# Mutational analysis of a minibinder modelled against NAA10

The target was N-terminal acetyltransferase A complex catalytic subunit NAA10 from Vigna, possibly a single domain of it.

Target sequence: MVCIRKATVKDLLAMQACNLFCLPENYQMKYYFYHILSWPQLLYVAEDYNGRIVGYVLAKMEEETTDCHGHITSLAVLRTHRKLGLATKLMTAAQNAMEQVFGAEYVSLHVRKSNRAAFNLYTETLGYKIHDVEAKYYADGEDAYDMRKQLKGKQQHQQHHHHHHHHHHHHHHEHGGMCCSGEVKGNAKAT

Starting minibinder sequence: DDDDDFDEDDEEYLLKEMKKQAKDMKEELGFSESEVERMYNNYKKRSRSQQELILKLMKLMLR

Co-folded model of the target and the binder:
């Protein structure tokens, strides 16, 4: 059994370890402190019955814009614990907190164009849409989709759009290891 | 230069030390002043026991 809960400062090393196992976009421990000191209610972990951290989400609120929105910095689930819906649960927890605590109107993220599993999770399960394509966003030169999801009012003007989802054969069990964004290359924090 | 200041309050000590850590993070990671201020203001709102734990862990993990 795996539980989703808010991260504490005691979880940061385990979150970094999970990131290193799962993703090529890695962050210094100072960046984890930046997140938990700035937006402690936007960090979540998946914890197994032995107390091990098997997944996380890092998220933040964007400060230097005129609208109020959040951003998913990074999302990962260990390969051994995929296909359990943990990525969806982690994302939902962060998104609910963005809306309920900070009043976010929408949430954004970046995903590699080649990461079909993550893209399908965001579009088919979580209701994200492509907002833009950012050329050479990642350090190796790969493009990113800039993706967004409306949060305020639970998409009150689109309740008959895609809020119901169509689950044809696609399942999202392989999505837990993707980087959503927050790679320093595209973030004003580092640049 | 502030190292020799007489600190009469544990709360002032913790806040002073957090300012030093935040400044170091700003220089290394390129944070703006507003990002540093947000971290510091949120730190001030935490309980003393959490402030002590956070600072202890930062000193251990960021050295």
């Amino acid at each position: 059994m795996v539980c989703i809960r808010k991260a504490t400062v005691k979880d940061l090393l385990a979150m970094q370890a999970c990131n290193l196992f799962c993703l090529p976009e890695n962050y210094q421990m100072k960046y984890y402190f930046y997140h938990i000191l700035s937006w402690p209610q936007l960090l979540y972990v998946a914890e197994d019955y032995n107390g091990r951290i098997v997944g996380y989400v890092l998220a933040k609120m964007e400060e230097e814009t005129t609208d109020c929105h959040g951003h998913i910095t990074s999302l990962a689930v260990l390969r051994t614990h995929r296909k359990l819906g943990l990525a969806t649960k982690l994302m939902t927890a962060a998104q609910n907190a963005m809306e309920q605590v900070f009043g976010a109107e929408y949430v954004s993220l970046h995903v590699r164009k080649s990461n079909r599993a993550a893209f399908n999770l965001y579009t088919e399960t979580l209701g994200y849409k492509i907002h833009d394509v950012e050329a050479k966003y990642y350090a190796d030169g790969e493009d990113a989709y800039d993706m967004r999801k409306q949060l305020k009012g639970k998409q009150q003007h689109q309740q008959h759009h895609h809020h119901h989802h169509h689950h044809h054969h696609h399942h999202h069990h392989e999505h837990g290891g993707m980087c959503c964004s927050g790679e320093v290359k595209g973030n004003a924090k580092a640049t | 230069d502030d190292d020799d200041d007489f600190d009469e309050d544990d709360e002032e000590y913790l806040l002073k030390e957090m300012k030093k850590q935040a400044k170091d993070m700003k220089e290394e990671l390129g944070f703006s002043e507003s990002e540093v201020e947000r971290m510091y203001n949120n730190y001030k709102k935490r309980s003393r026991s959490q402030q002590e734990l956070i600072l202890k862990l930062m000193k251990l993990m960021l050295r």

All structures and binding outcomes described here were computational predictions, and none was measured.

## Trial 1: R46F

The binder mutation R46F was predicted to improve binding over the starting design. In a binder loop, R46 had hydrogen-bonded to the backbone of target I36. Phenylalanine gave up that bond and rested against target P40, while binder Y43 gained contact with target L37. An aromatic ring probably suited this nonpolar patch better than a charged group. The variant became the template, the best design so far and the basis for further mutation.

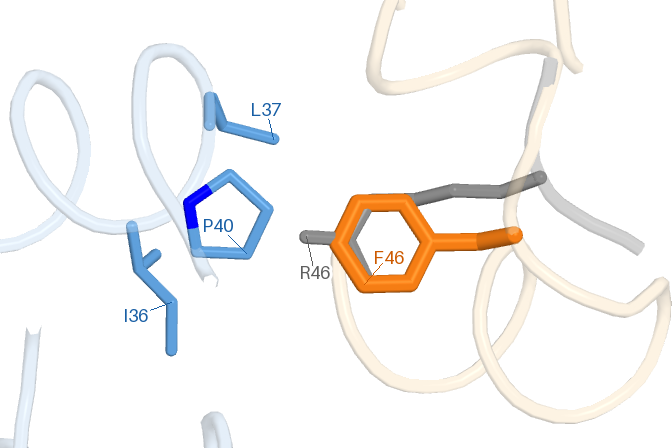
R46F near target I36, L37 and P40, with the old side chain in gray, the new one in orange and target residues in blue. These views use one predicted model apiece and draw its polar contacts as dashes; the text counts only contacts that most of the models share.

## Trial 2: R38L and L53T

Together, R38L and L53T were inferior to the template by the score. In binder helix 2, L38 still reached target S38, W39 and E63, but could not form arginine's salt bridge with E63. In helix 3, the smaller, polar T53 only grazed target V9 and K10, against which leucine had packed. Binder Y43 also lost contact with target L37. Either mutation could have been responsible, and neither was kept.

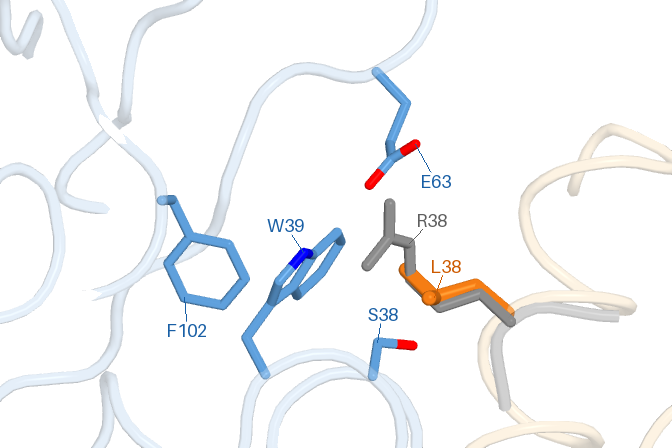
R38L with target S38, W39, E63 and F102.

## Trial 3: M58F and M61V

M58F with M61V was predicted to impair binding severely. Both helix 3 methionines had lain against target F33, and binder M58 also met target L37. The variant could not be placed reliably, so its contacts were unknown. A rigid ring at 58 may have crowded the surface, or a short, branched valine at 61 may have fallen short of it. The template was retained.

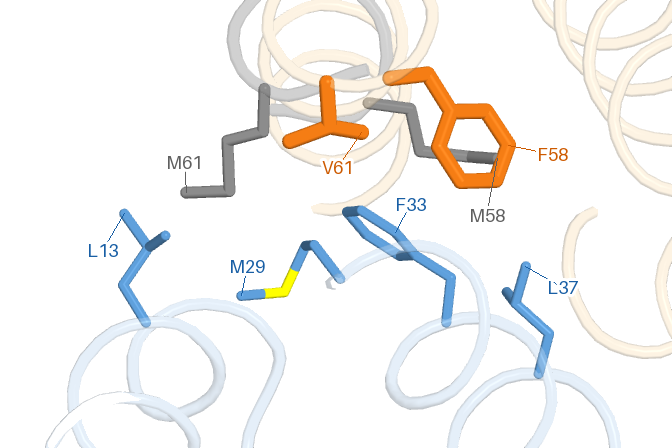
M58F and M61V with target L13, M29, F33 and L37.

## Trial 4: S34R and E35Q

By the score, the combination of S34R and E35Q in helix 2 was superior. Binder E35 had hydrogen-bonded to and packed against target Y34, but its negative charge lay near target E63 and E64. Glutamine preserved both interactions with Y34 and added a hydrogen bond to E63. Binder R34 only brushed the two glutamates, much as serine had brushed E63, and binder Y43 slipped away from target L37. Better charge complementarity was a plausible cause, although the mutations were not separated. Both entered the template.

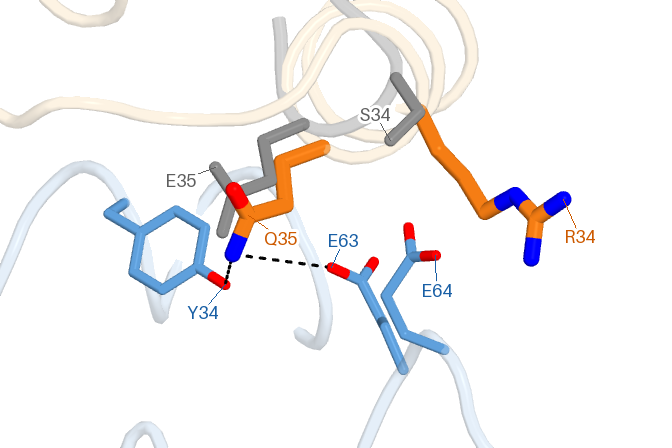
S34R and E35Q with target Y34, E63 and E64.

## Trial 5: M39N and Y43F

A large impairment of binding was predicted for M39N with Y43F. In helix 2, binder M39 had packed against target Y34 and L37, whereas binder Y43 had only skimmed L37. No reliable bound arrangement emerged for the variant. Replacing methionine with a short, polar side chain seemed the more disruptive change, but the loss of the tyrosine hydroxyl could not be excluded. Both mutations were discarded.

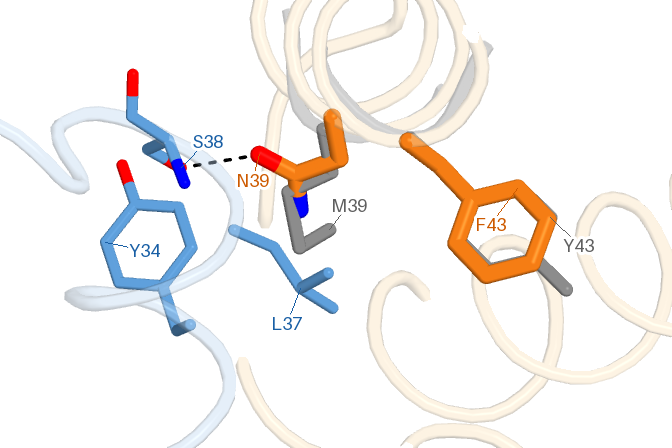
M39N and Y43F with target Y34, L37 and S38.

## Trial 6: E37K

E37K left predicted binding essentially unchanged. Neither glutamate nor lysine at this helix 2 position made lasting contact with the target. Binder R34 gained packing against target E63 and a hydrogen bond to its backbone, without evident benefit. The mutation was not adopted.

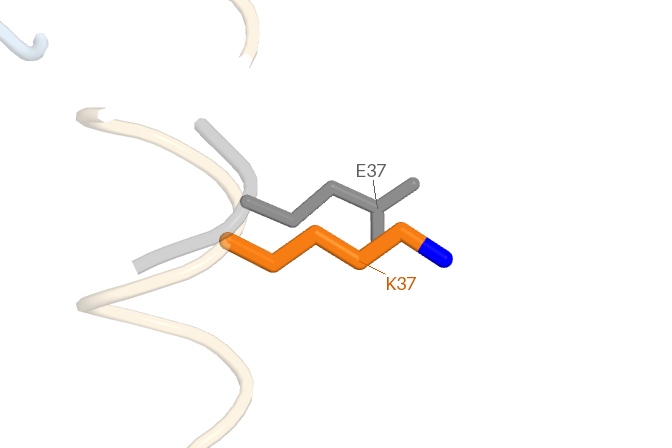
E37K, with no target residue close enough to be drawn.

## Trial 7: F31L

F31L proved superior to the template by the score. In the binder loop between helices 1 and 2, leucine packed against target Y34, as phenylalanine had, and binder L29 now reached Y34 as well. The smaller side chain may have let the two leucines settle together around the tyrosine ring. F31L was carried forward.

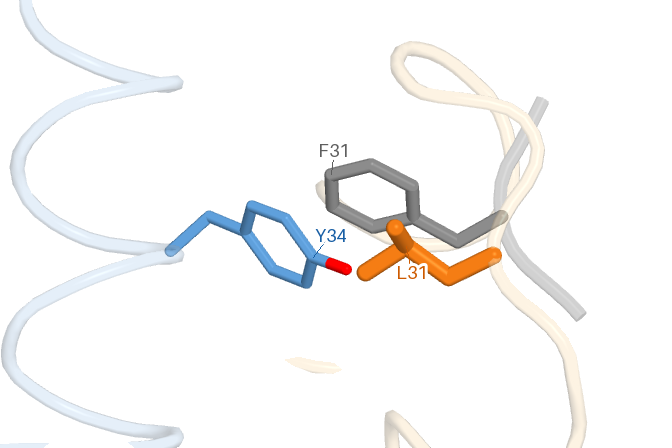
F31L with target Y34.

## Trial 8: M39N

On its own, M39N was predicted to impair binding greatly. Methionine had packed against target Y34, L37 and S38. Asparagine kept the L37 contact and hydrogen-bonded to S38, as binder R38 now did, but no longer reached Y34. Binder Q35 also lost its packing against Y34, and binder M25 lost contact with target F33. In this background, the new hydrogen bonds apparently could not compensate for weaker packing on the aromatic rings. The template kept M39.

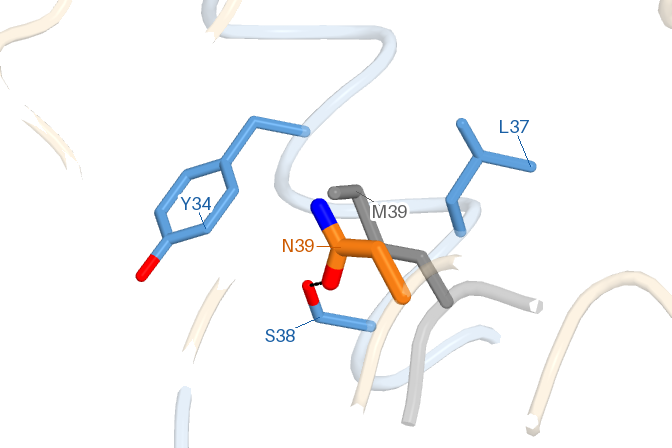
M39N with target Y34, L37 and S38.

## Trial 9: D24K and M61Y

The pairing of D24K and M61Y was predicted to improve binding. In helix 1, lysine abandoned the salt bridge from binder D24 to target K30 and found no steady partner. In helix 3, tyrosine retained methionine's contacts with target L13 and F33 and extended to target M29.

Elsewhere, binder F46 gained packing against target V9 and I36, and binder N42 against target L37. Binder Q35, L57 and L62 lost packing against target Y34, V9 and M29, respectively. The larger ring may have covered the hydrophobic surface more fully, but its effect was not isolated from that of D24K. Both mutations joined the template.

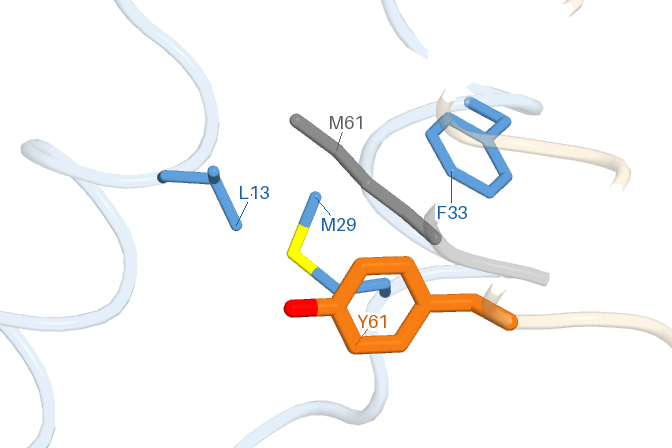
M61Y with target L13, M29 and F33.

## Trial 10: D1S

By the score, D1S was indistinguishable from the template. The binder's N-terminal residue had no stable contact with the target as either aspartate or serine, which probably explained the indifference. D1 remained.

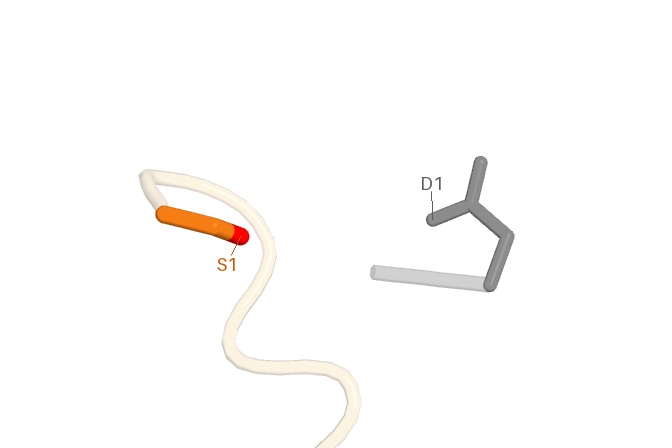
D1S, with the old binder superimposed on the new pose and no target residue near enough to be drawn.

## Trial 11: L29S and Y61M

L29S combined with Y61M was far inferior by the score. Binder L29, in helix 1, had packed against target K30, Y31 and Y34, whereas serine made only glancing contact with K30. Methionine at 61 still met target L13, M29 and F33. Binder L57 and L62 regained target V9 and M29, respectively, but binder F46 lost its packing against target V9, I36 and L37. Since earlier templates had accommodated M61, removal of the leucine was the likelier main cause, though it was not tested alone. Neither mutation was retained.

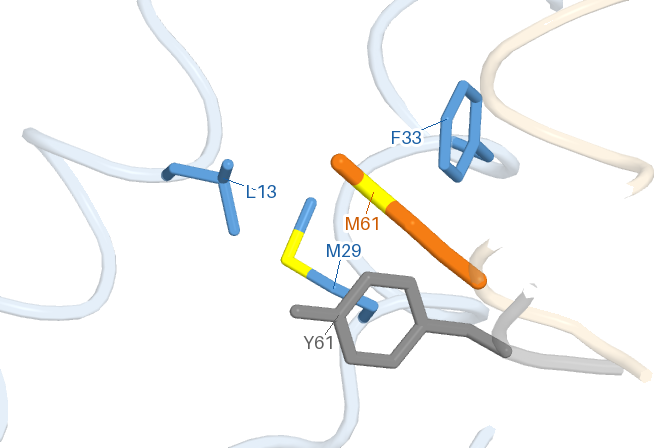
Y61M with target L13, M29 and F33.

## Trial 12: M25L and M39N

Little change in binding was predicted for M25L with M39N. In helix 1, L25 kept methionine's contact with target F33 but exchanged target Y34 for K30. Binder N39 again lost Y34, kept target L37 and hydrogen-bonded to target S38. The contrast with trial 8 could have reflected either M25L or the altered template. With no gain, the pair was set aside.

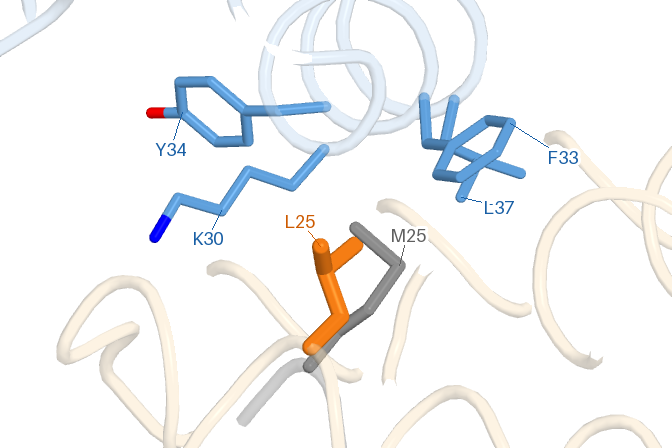
M25L with target K30, F33, Y34 and L37.

## Trial 13: E28Q

E28Q was neither superior nor inferior by the score. The salt bridge between this helix 1 residue and target K30 became a hydrogen bond, suggesting that a neutral polar partner was sufficient for the lysine. The template kept E28.

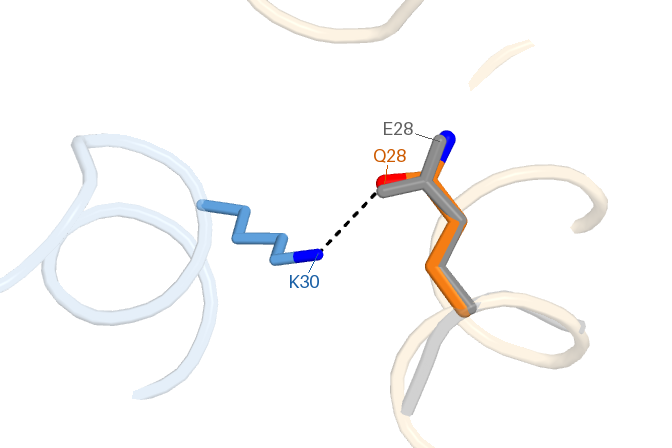
E28Q with target K30, the old binder superimposed on the new pose.

## Trial 14: K59S and L60K

Predicted binding held steady with K59S and L60K. These helix 3 positions made no persistent target contact before or after mutation. A hydrogen bond appeared between binder R38 and target Y34 but brought no apparent advantage, and the mutations were not carried forward.

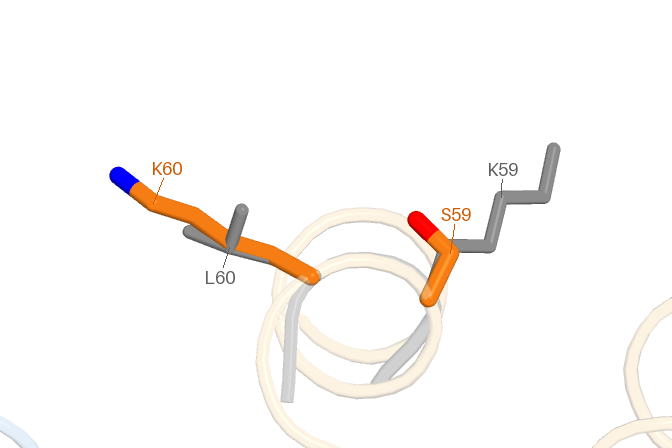
K59S and L60K, with no target residue close enough to be drawn.

## Trial 15: M39N

Introduced alone into the current template, M39N was predicted to leave binding about the same. Asparagine once more lost target Y34, retained L37 and hydrogen-bonded to S38. Binder M18 lost contact with L37, and binder Q35 lost its hydrogen bond to Y34 and its packing against target E63.

M25L was therefore not needed for the tolerance seen in trial 12. The template differed from that of trial 8 only by D24K and M61Y, which may have made the interface less dependent on M39, although the contacts did not show how. Methionine was retained.

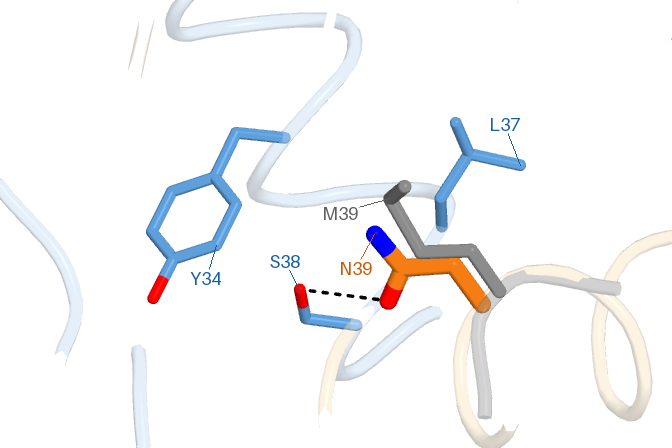
M39N with target Y34, L37 and S38, the old binder superimposed on the new pose.

## Trial 16: K59S

K59S alone was level with the template by the score. As in trial 14, binder position 59 stayed clear of the target, and binder R38 gained a hydrogen bond to target Y34 to no apparent effect. The template was unchanged.

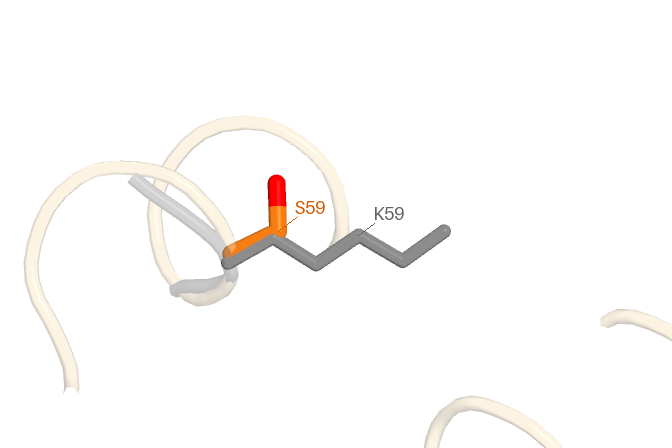
K59S, with no target residue near enough to be drawn.

## The final design and the preferences of NAA10

The best design was the template established in trial 9, carrying D24K, F31L, S34R, E35Q, R46F and M61Y. It was far superior to the starting design by the score, and its interface was modelled with confidence.

Final minibinder sequence: DDDDDFDEDDEEYLLKEMKKQAKKMKEELGLSERQVERMYNNYKKFSRSQQELILKLMKLYLR

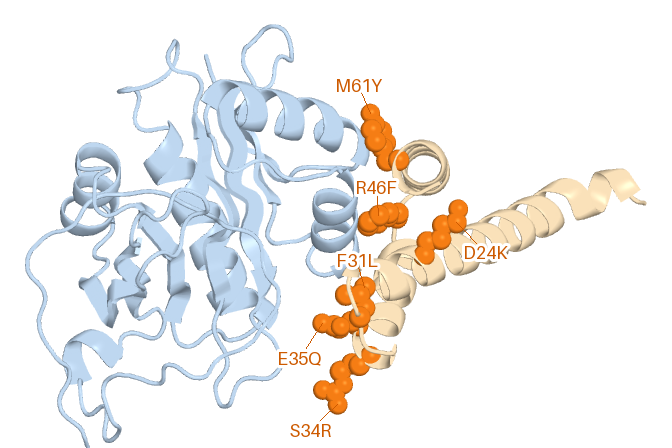
The final complex, with the target in pale blue, the binder in pale orange and side chains that differ from the start as orange spheres.

The predictions favored broad hydrophobic coverage of target V9, L13, M29, F33, Y34 and L37. Binder helix 3 supplied much of it through L53, I54, L57, M58, Y61 and L62, with tyrosine at 61 supported only alongside D24K. An aromatic residue at binder position 46 was preferred to arginine and finally covered target V9, I36 and L37. Around target Y34, the models favored nonpolar side chains at binder positions 25, 29 and 31, with leucine preferred to phenylalanine at 31. Methionine was the safer choice at 39, since asparagine was tolerated only after D24K and M61Y.

At the polar margins, the predictions favored neutral or positive residues near target E63 and E64, as provided by binder R34, Q35 and R38. Binder N42 and Q50 hydrogen-bonded to the target backbone, and either glutamate or glutamine at binder position 28 served target K30.

The models argued against an acidic residue facing target E63 and E64, small polar residues at binder positions 29 and 53, loss of arginine at 38, and the M58F and M61V pair, although each of these inferences rested on a double mutation. Substitutions at binder positions 1, 37, 59 and 60, which lacked steady target contacts, offered no predicted benefit.